Substitutions in a nanobody designed against an Emiliania huxleyi cold-shock domain protein

The target was a cold-shock domain (CSD) protein from the alga Emiliania huxleyi, and the sequence used may cover only one domain of it. The site was a set of strands with exposed aromatic side chains, bordered by charged residues. The binder was a nanobody (VHH) of 122 residues.

Target sequence: MDPSLAPTEGGASPPPVEVPPPAPTSEETRYRGKVARWTADRGFGFIEPDDGGEDLFCHFSNILDGNALEAGSQVYDERRGKERAEQVTGGCQVETSRE

Starting nanobody sequence: QVQLVESGGGSVQAGGSLRLSCAASGSISFIYEMGWYRQAPGKQRELVAAIDVLGSTEYADFVKGRFTISRDNAKNTVYLQMNSLKPEDTAVYYCKAEDVARSRYGPDKDYWGQGTQVTVSS

A model of the two together, with the target as the first chain:
């Protein structure tokens, strides 16, 4: 990978990137789940954890790789919270009227 | 079924303070927004203040910094600190809670308390 390069290389993978390379996928400590509901106009929804815990509230501001989720899609949370997902990946980008 | 129980109302002199509380209990899905509305005799019920689960607040213009809404998410309880009370604040204050479904198939529901009287004497 060439870190000096712009996002023109085959997609949007690294730039303007982020790679805090915490390797979340390699740690197995990421908590996987499925989006049970997403309310796009209000920017929140709920994630069913794969481990059978209680559904987690997710607000769009806690999505690391987008500003929305899609119902039925698979997502990951970097921290196993009690009632709220806090660092979610697997999101998407939608147009919003928010500033 | 969700039940809302208000407390903290009463009578005070103008310039005084009161603190209202409202706790939600029962078969709760997820309480997203809670708030306070008021209704004086002969008037329509009007928003006083609302707060969502993230702590974002909305206040009616007449509050003018005199009231502060706050919330304890773990207890599903909302509070209204009312300072510098005026006789115009005399009303029944109602708690409202929005219980949202966790799946897209269930309905969202609003619940109301039975109200607590606030009376401000000049």
């Amino acid at each position: 990978m060439d870190p000096s390069l712009a996002p023109t290389e085959g997609g949007a993978s690294p730039p303007p990137v982020e790679v805090p390379p915490p390797a979340p996928t390699s740690e197995e400590t990421r908590y996987r789940g499925k989006v049970a509901r997403w309310t796009a106009d209000r920017g929140f929804g709920f994630i069913e954890p794969d481990d059978g815990g209680e559904d987690l509230f997710c607000h769009f501001s806690n999505i690391l790789d987008g500003n929305a989720l899609e119902a039925g899609s698979q997502v990951y949370d970097e921290r196993r919270g009690k009632e709220r997902a806090e660092q979610v990946t697997g999101g998407c980008q939608v147009e919003t009227s928010r500033e | 079924q969700v039940q809302l129980v208000e407390s903290g109302g009463g009578s005070v002199q103008a310039g005084g303070s009161l603190r209202l509380s409202c706790a939600a209990s029962g078969s709760i899905s997820f309480i997203y927004e809670m708030g306070w509305y008021r209704q004086a005799p002969g008037k329509q019920r009007e928003l006083v203040a609302a707060i969502d689960v993230l702590g974002s607040t909305e206040y009616a213009d007449f509050v003018k910094g005199r009231f502060t809404i706050s919330r304890d998410n773990a207890k599903n309880t909302v509070y209204l600190q009312m300072n510098s009370l005026k006789p115009e604040d005399t009303a029944v204050y109602y708690c409202k809670a929005e219980d949202v479904a966790r799946s897209r198939y269930g309905p969202d529901k609003d619940y109301w308390g039975q109200g607590t009287q606030v009376t401000v004497s000049s």

Residues are numbered sequentially along each chain, without an antibody numbering scheme. All structures and outcomes here were predicted by computation, and real binding may differ.

In the starting design, the nanobody's F30 and Y32 (CDR1), V53 (CDR2), and V100 and R102 (CDR3) together covered the target's F44, F46 and F57, while L54 (CDR2) lay against the target's H59. In CDR3, E98 and D108 formed salt bridges with the target's R42 and R37, respectively, and the backbone of A101 hydrogen-bonded to R37. Each variant carried one substitution in the nanobody and was compared with the best design so far, initially the starting design.

1. F30S in CDR1 gave a large predicted loss. The phenylalanine had rested against the target's F46 and F57, whereas the serine variant could not be placed on the target with confidence. A small polar side chain probably left too much of these aromatic rings uncovered.

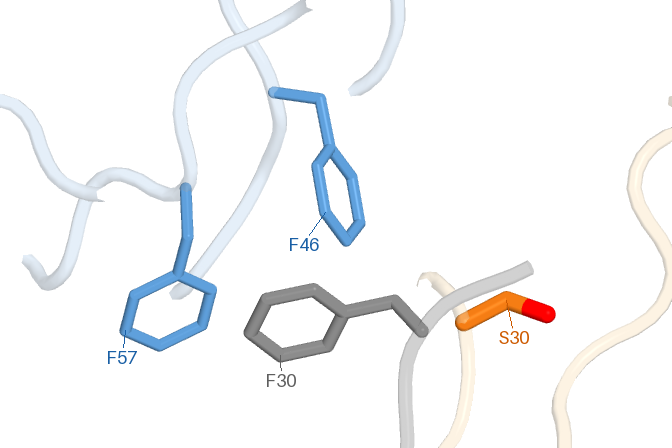
F30S, laid onto the earlier design's pose beside the target's F46 and F57, with the old side chain gray, the new one orange and target residues blue. The close-ups each come from a single predicted structure, whose polar contacts are dashed; a bond that most other predictions lack is treated as absent in the text.

2. Y32H, also in CDR1, was expected to hurt. Tyrosine had lain against the target's R42, F44 and F57; histidine kept the phenylalanine contacts but no longer reached R42. The smaller, more polar ring may have been less able to span the aromatic patch and the neighboring arginine.

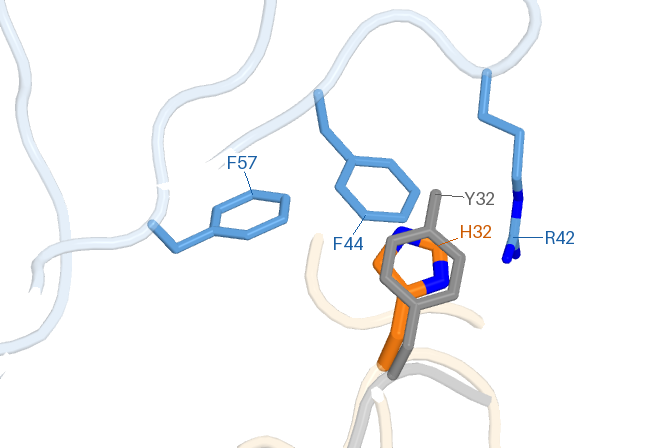
Y32H with the target's R42, F44 and F57.

3. E98M in CDR3 led to a predicted loss. Glutamate had formed a salt bridge with the target's R42, and with methionine the model found no reliable binding arrangement. Methionine is similar in length but uncharged, which suggested that the charge pairing helped to position the nanobody.

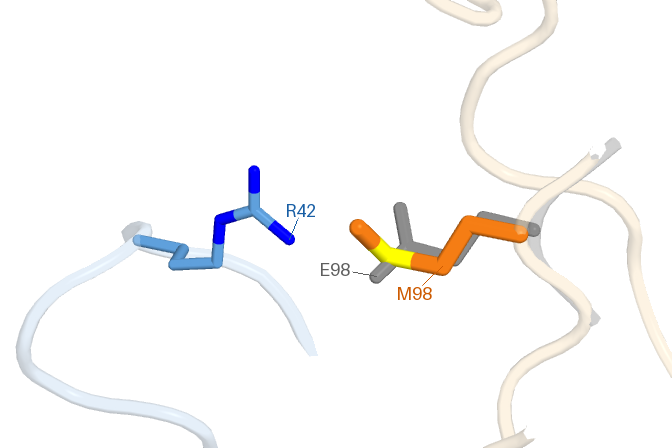
E98M with the target's R42.

4. A loss was also predicted for V100Q in CDR3. Glutamine touched the target's F44 and F46, just as valine had, so the contacts alone did not explain the result. Its flexible, polar side chain was plausibly a poorer match for these rings than a compact hydrocarbon.

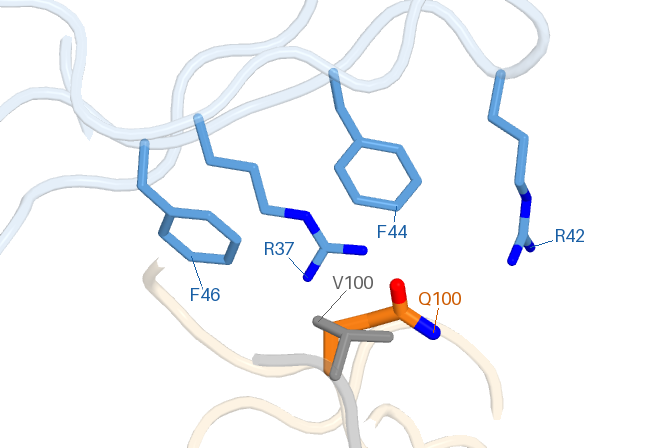
V100Q among the target's R37, R42, F44 and F46.

5. R102T in CDR3 made no appreciable predicted difference. Arginine had contacted the target's F46 and D55 and hydrogen-bonded to the D55 backbone. Threonine touched the same residues and also hydrogen-bonded to D55, although the nanobody's V100 lost contact with the target's F44. A long, positive side chain thus seemed dispensable in this background, but the starting design remained the best so far.

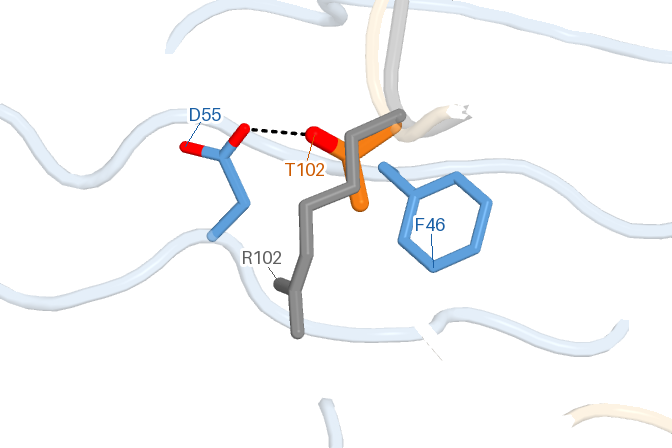
R102T with the target's F46 and D55.

6. R102W was expected to hurt severely. In place of the arginine's contacts with the target's F46 and D55, the model offered no dependable pose at all. Although tryptophan can pair well with phenylalanine, its broad, rigid ring may not have fitted where a flexible arginine or a small threonine could.

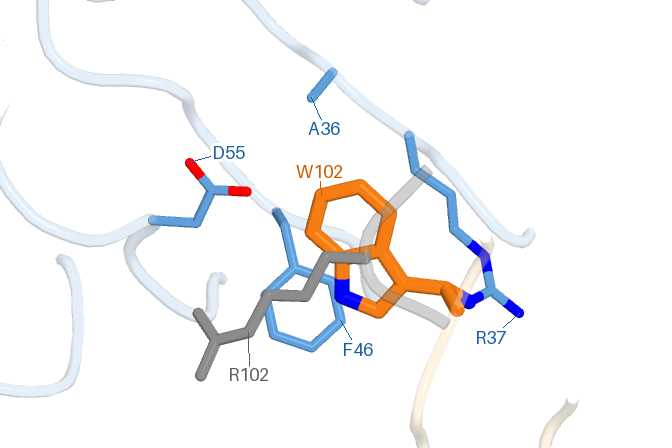
R102W near the target's A36, R37, F46 and D55.

7. R104Q in CDR3 produced a predicted gain. Arginine had only grazed the target's A36 and R37. Glutamine settled against R37 and A71, made a backbone-to-backbone hydrogen bond with A36, and hydrogen-bonded to the backbone of W38. Removing a positive charge beside R37 may have let the loop approach the strand, where a neutral amide suited the exposed backbone. This variant became the best design so far, and Q104 was carried forward.

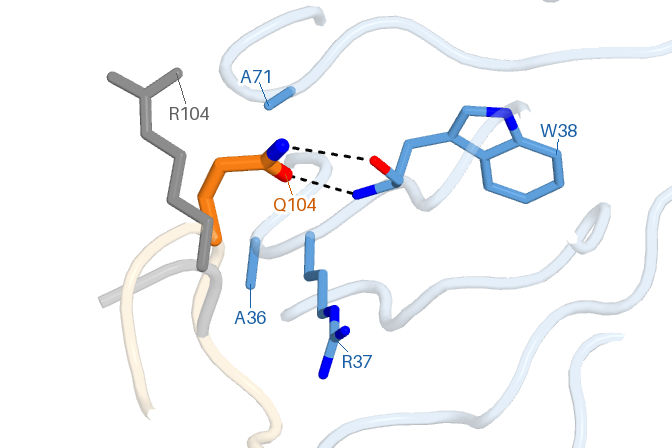
R104Q with the target's A36, R37, W38 and A71.

8. With D108E in CDR3, the prediction was essentially unchanged. The longer glutamate kept the aspartate's salt bridge to the target's R37 and also reached R42, while the backbone of the nanobody's G106 gained a hydrogen bond to R37. These additions brought no clear benefit, perhaps because the nanobody's E98 already paired with R42. D108 was retained.

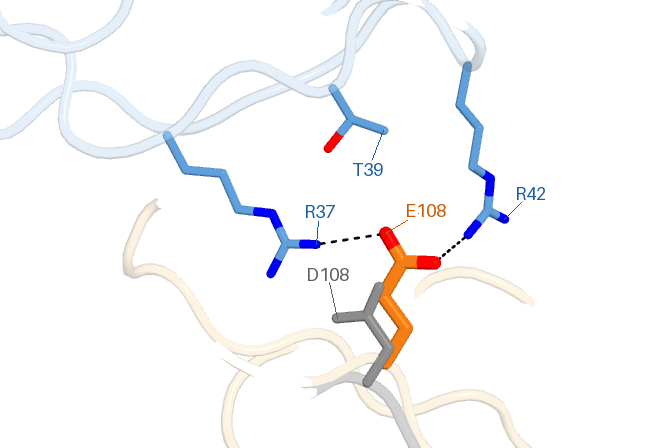
D108E with the target's R37, T39 and R42.

9. V100T caused a large predicted loss. Threonine has nearly the shape of valine and still touched the target's F44 and F46, but it carries a hydroxyl in place of a methyl group. Together with V100Q, this pointed to a cost for burying polar groups against these rings. The contacts did not reveal why threonine fared so poorly.

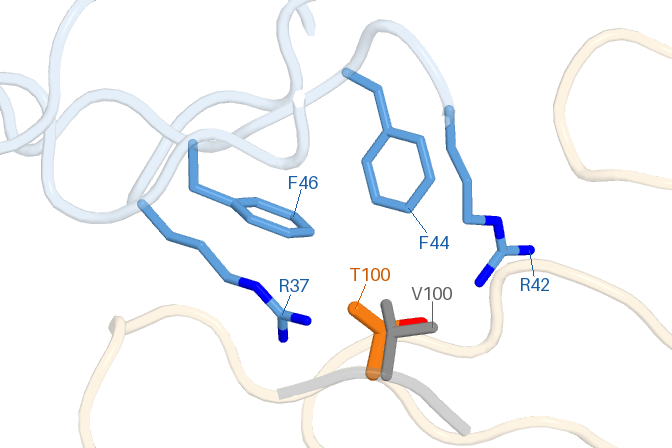
V100T among the target's R37, R42, F44 and F46.

10. R102N was expected to hurt. In the design carrying Q104, R102 contacted only the target's F46. Asparagine preserved that contact and added a hydrogen bond to D55, but the nanobody's Q104 lost its hydrogen bonds to the target's A36 and W38. The substitution may have shifted CDR3 unfavorably, outweighing the new local bond.

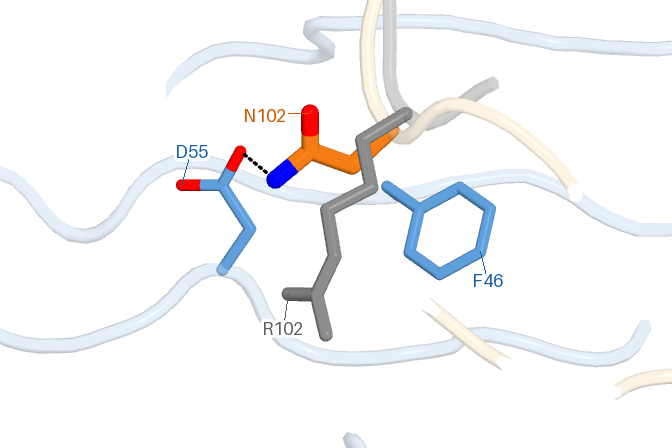
R102N with the target's F46 and D55.

11. For F30L, the model predicted a loss. Leucine remained against the target's F46 and F57 and, unlike serine, still supported a defined pose. Hydrophobic character therefore seemed to supply part of what this position needed, with the larger, flat ring of phenylalanine probably fitting the target's rings better.

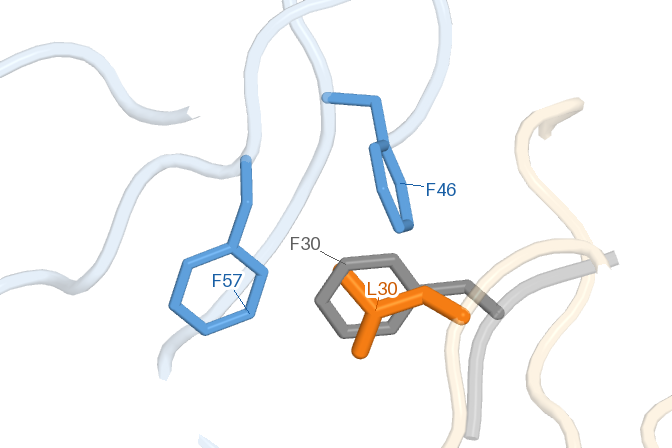
F30L with the target's F46 and F57.

12. S103D in CDR3 was expected neither to help nor to hurt, and it was not kept. Like serine, aspartate only brushed the target's A36 and R37, forming no salt bridge. The nanobody's Q104 lost its packing against R37 and its hydrogen bonds to A36 and W38. That this carried no evident penalty cautioned against crediting those bonds alone for the R104Q gain, or blaming their absence alone for the R102N loss.

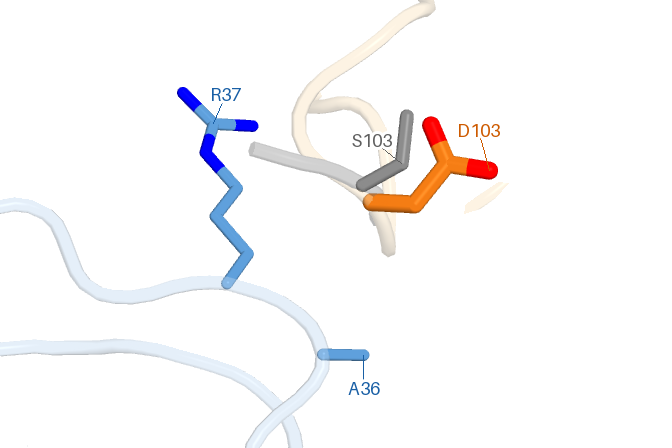
S103D with the target's A36 and R37.

13. L54I in CDR2 left the prediction about level. Leucine had rested on the target's H59, and isoleucine touched F57 as well. The two side chains share size and hydrophobicity, and the position appeared indifferent to where the branch lay. L54 stayed in place.

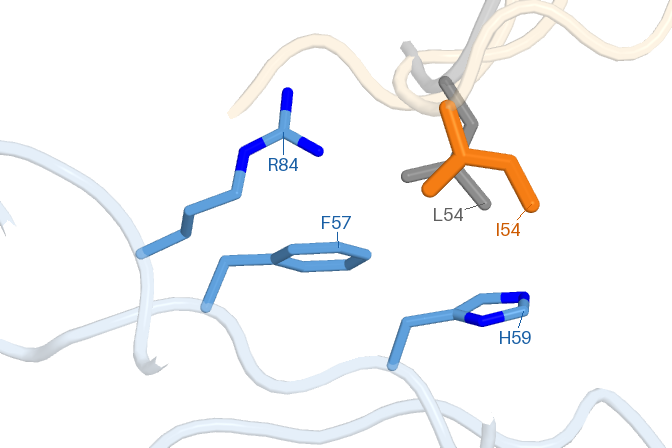
L54I with the target's F57, H59 and R84.

14. D108S brought a predicted loss. The salt bridge with the target's R37 gave way to a marginal contact, and the nanobody's V100 no longer touched the target's F46. New hydrogen bonds to R37 from the backbones of the nanobody's S103 and G106 evidently did not compensate. Since glutamate had been tolerated, negative charge seemed to matter more here than exact length.

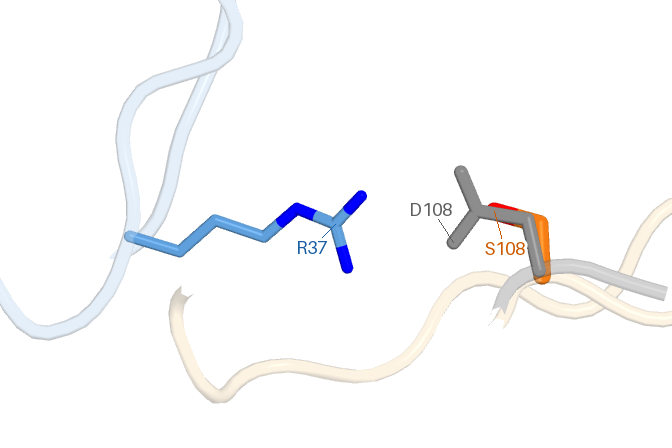
D108S with the target's R37.

15. A large loss was predicted for L54W. Tryptophan contacted the target's F57 in addition to H59, the leucine's partner. Isoleucine had touched the same residues without penalty, so the identity of the partners did not account for the outcome. The bulky ring may have crowded this part of the interface.

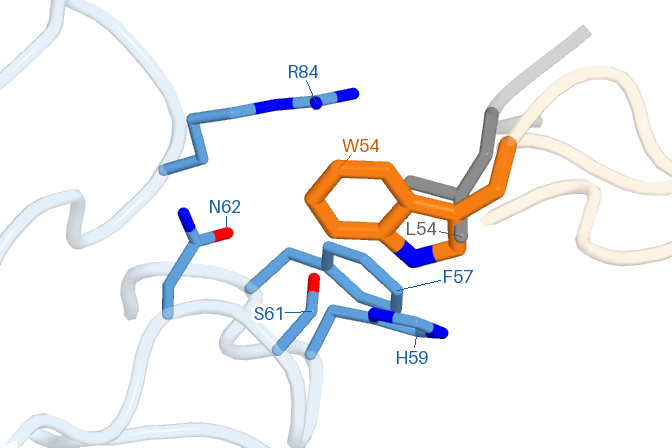
L54W near the target's F57, H59, S61, N62 and R84.

16. V53W in CDR2 had little predicted effect. Tryptophan maintained the valine's contact with the target's F57 and extended to E83 and R84. There was apparently more room here than at position 54, but lying against these charged, flexible residues offered no net advantage. V53 was retained.

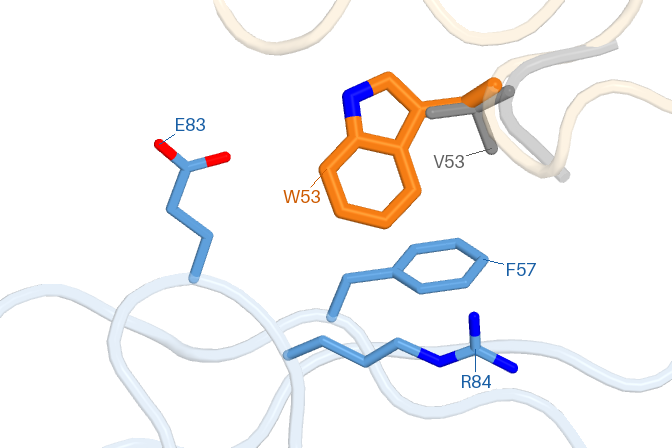
V53W with the target's F57, E83 and R84.

17. K109E in CDR3 was expected to help. Neither lysine nor glutamate made a persistent contact with the target, so direct contacts did not explain the gain. The charge reversal may have made the loop more compatible with the target's R37 and R42, or it may have altered the loop's own conformation. This variant became the best design so far, carrying E109 forward with Q104.

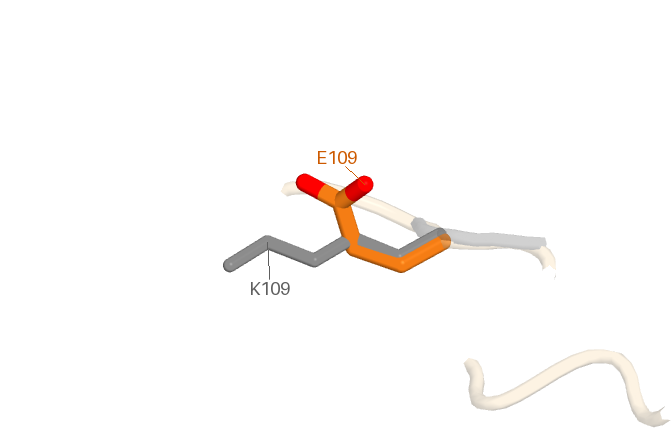
K109E, with no target residue close enough to be drawn.

18. F30G resulted in a large predicted loss. Glycine removed the side chain that had covered the target's F46 and F57, and no trustworthy pose emerged. It may also have loosened CDR1, but the similar result with serine and the milder one with leucine suggested that lost hydrophobic bulk was the common cause.

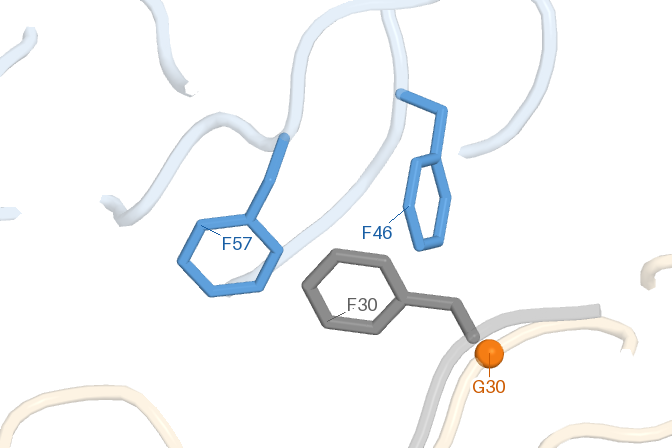
F30G, laid onto the earlier design's pose beside the target's F46 and F57.

19. R102P was expected to hurt. Proline kept the arginine's contact with the target's F46 and also touched D55. Elsewhere, the nanobody's Q104 lost its hydrogen bonds to the target's A36 and W38, and its L54 lost a contact with the target's F57 that was present in the best design so far. Proline restricts the backbone and may have reshaped CDR3 enough to shift the whole nanobody. R102 was kept.

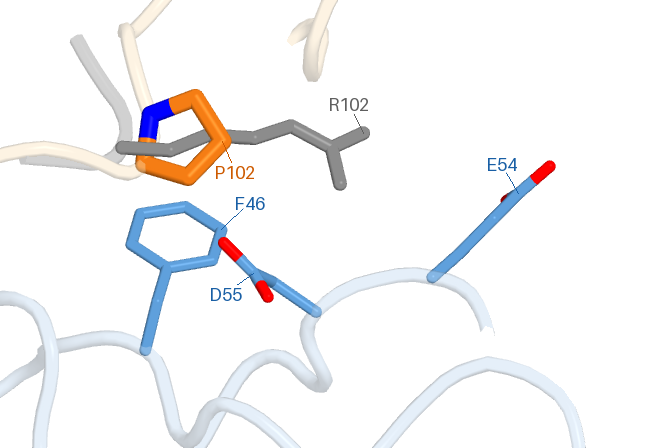
R102P with the target's F46, E54 and D55.

The best design overall was variant 17, which combined R104Q and K109E. It showed a large predicted gain over the starting design, although confidence in its modelled interface was only moderate.

Final nanobody sequence: QVQLVESGGGSVQAGGSLRLSCAASGSISFIYEMGWYRQAPGKQRELVAAIDVLGSTEYADFVKGRFTISRDNAKNTVYLQMNSLKPEDTAVYYCKAEDVARSQYGPDEDYWGQGTQVTVSS

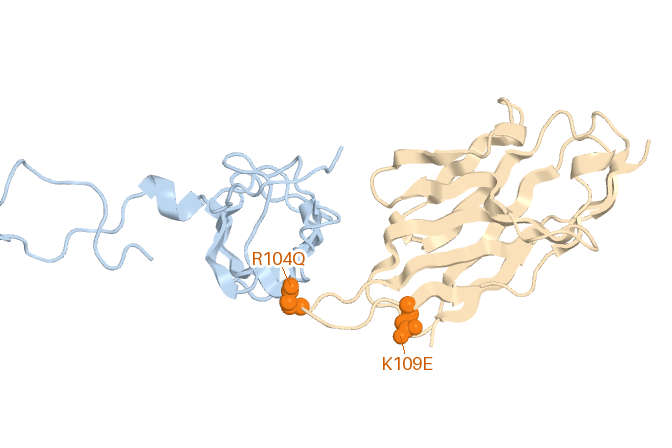
The final complex, with the target pale blue, the nanobody pale orange and the side chains of Q104 and E109 as orange spheres.

Taken together, the predictions favored a binder that covered the target's F44, F46 and F57 with well-fitted aromatic and nonpolar side chains. On the nanobody, this meant phenylalanine at 30, tyrosine at 32 and valine at 100; smaller residues at 30 or 32 and polar ones at 100 were disfavored. A medium-sized aliphatic residue suited position 54, against the target's H59, while position 53 accepted either valine or tryptophan.

Around this core, the predictions favored acidic side chains at nanobody positions 98 and 108, paired with the target's R42 and R37. They also preferred glutamine to arginine at 104, beside the target's A36 to W38, and glutamate to lysine at 109, away from direct contact. Position 102 was served by arginine, or by threonine in the starting background. Changes to avoid were removal of either salt-bridging acid, tryptophan at 54 or 102, and asparagine or proline at 102. Additional contacts alone were no reliable sign of a predicted gain.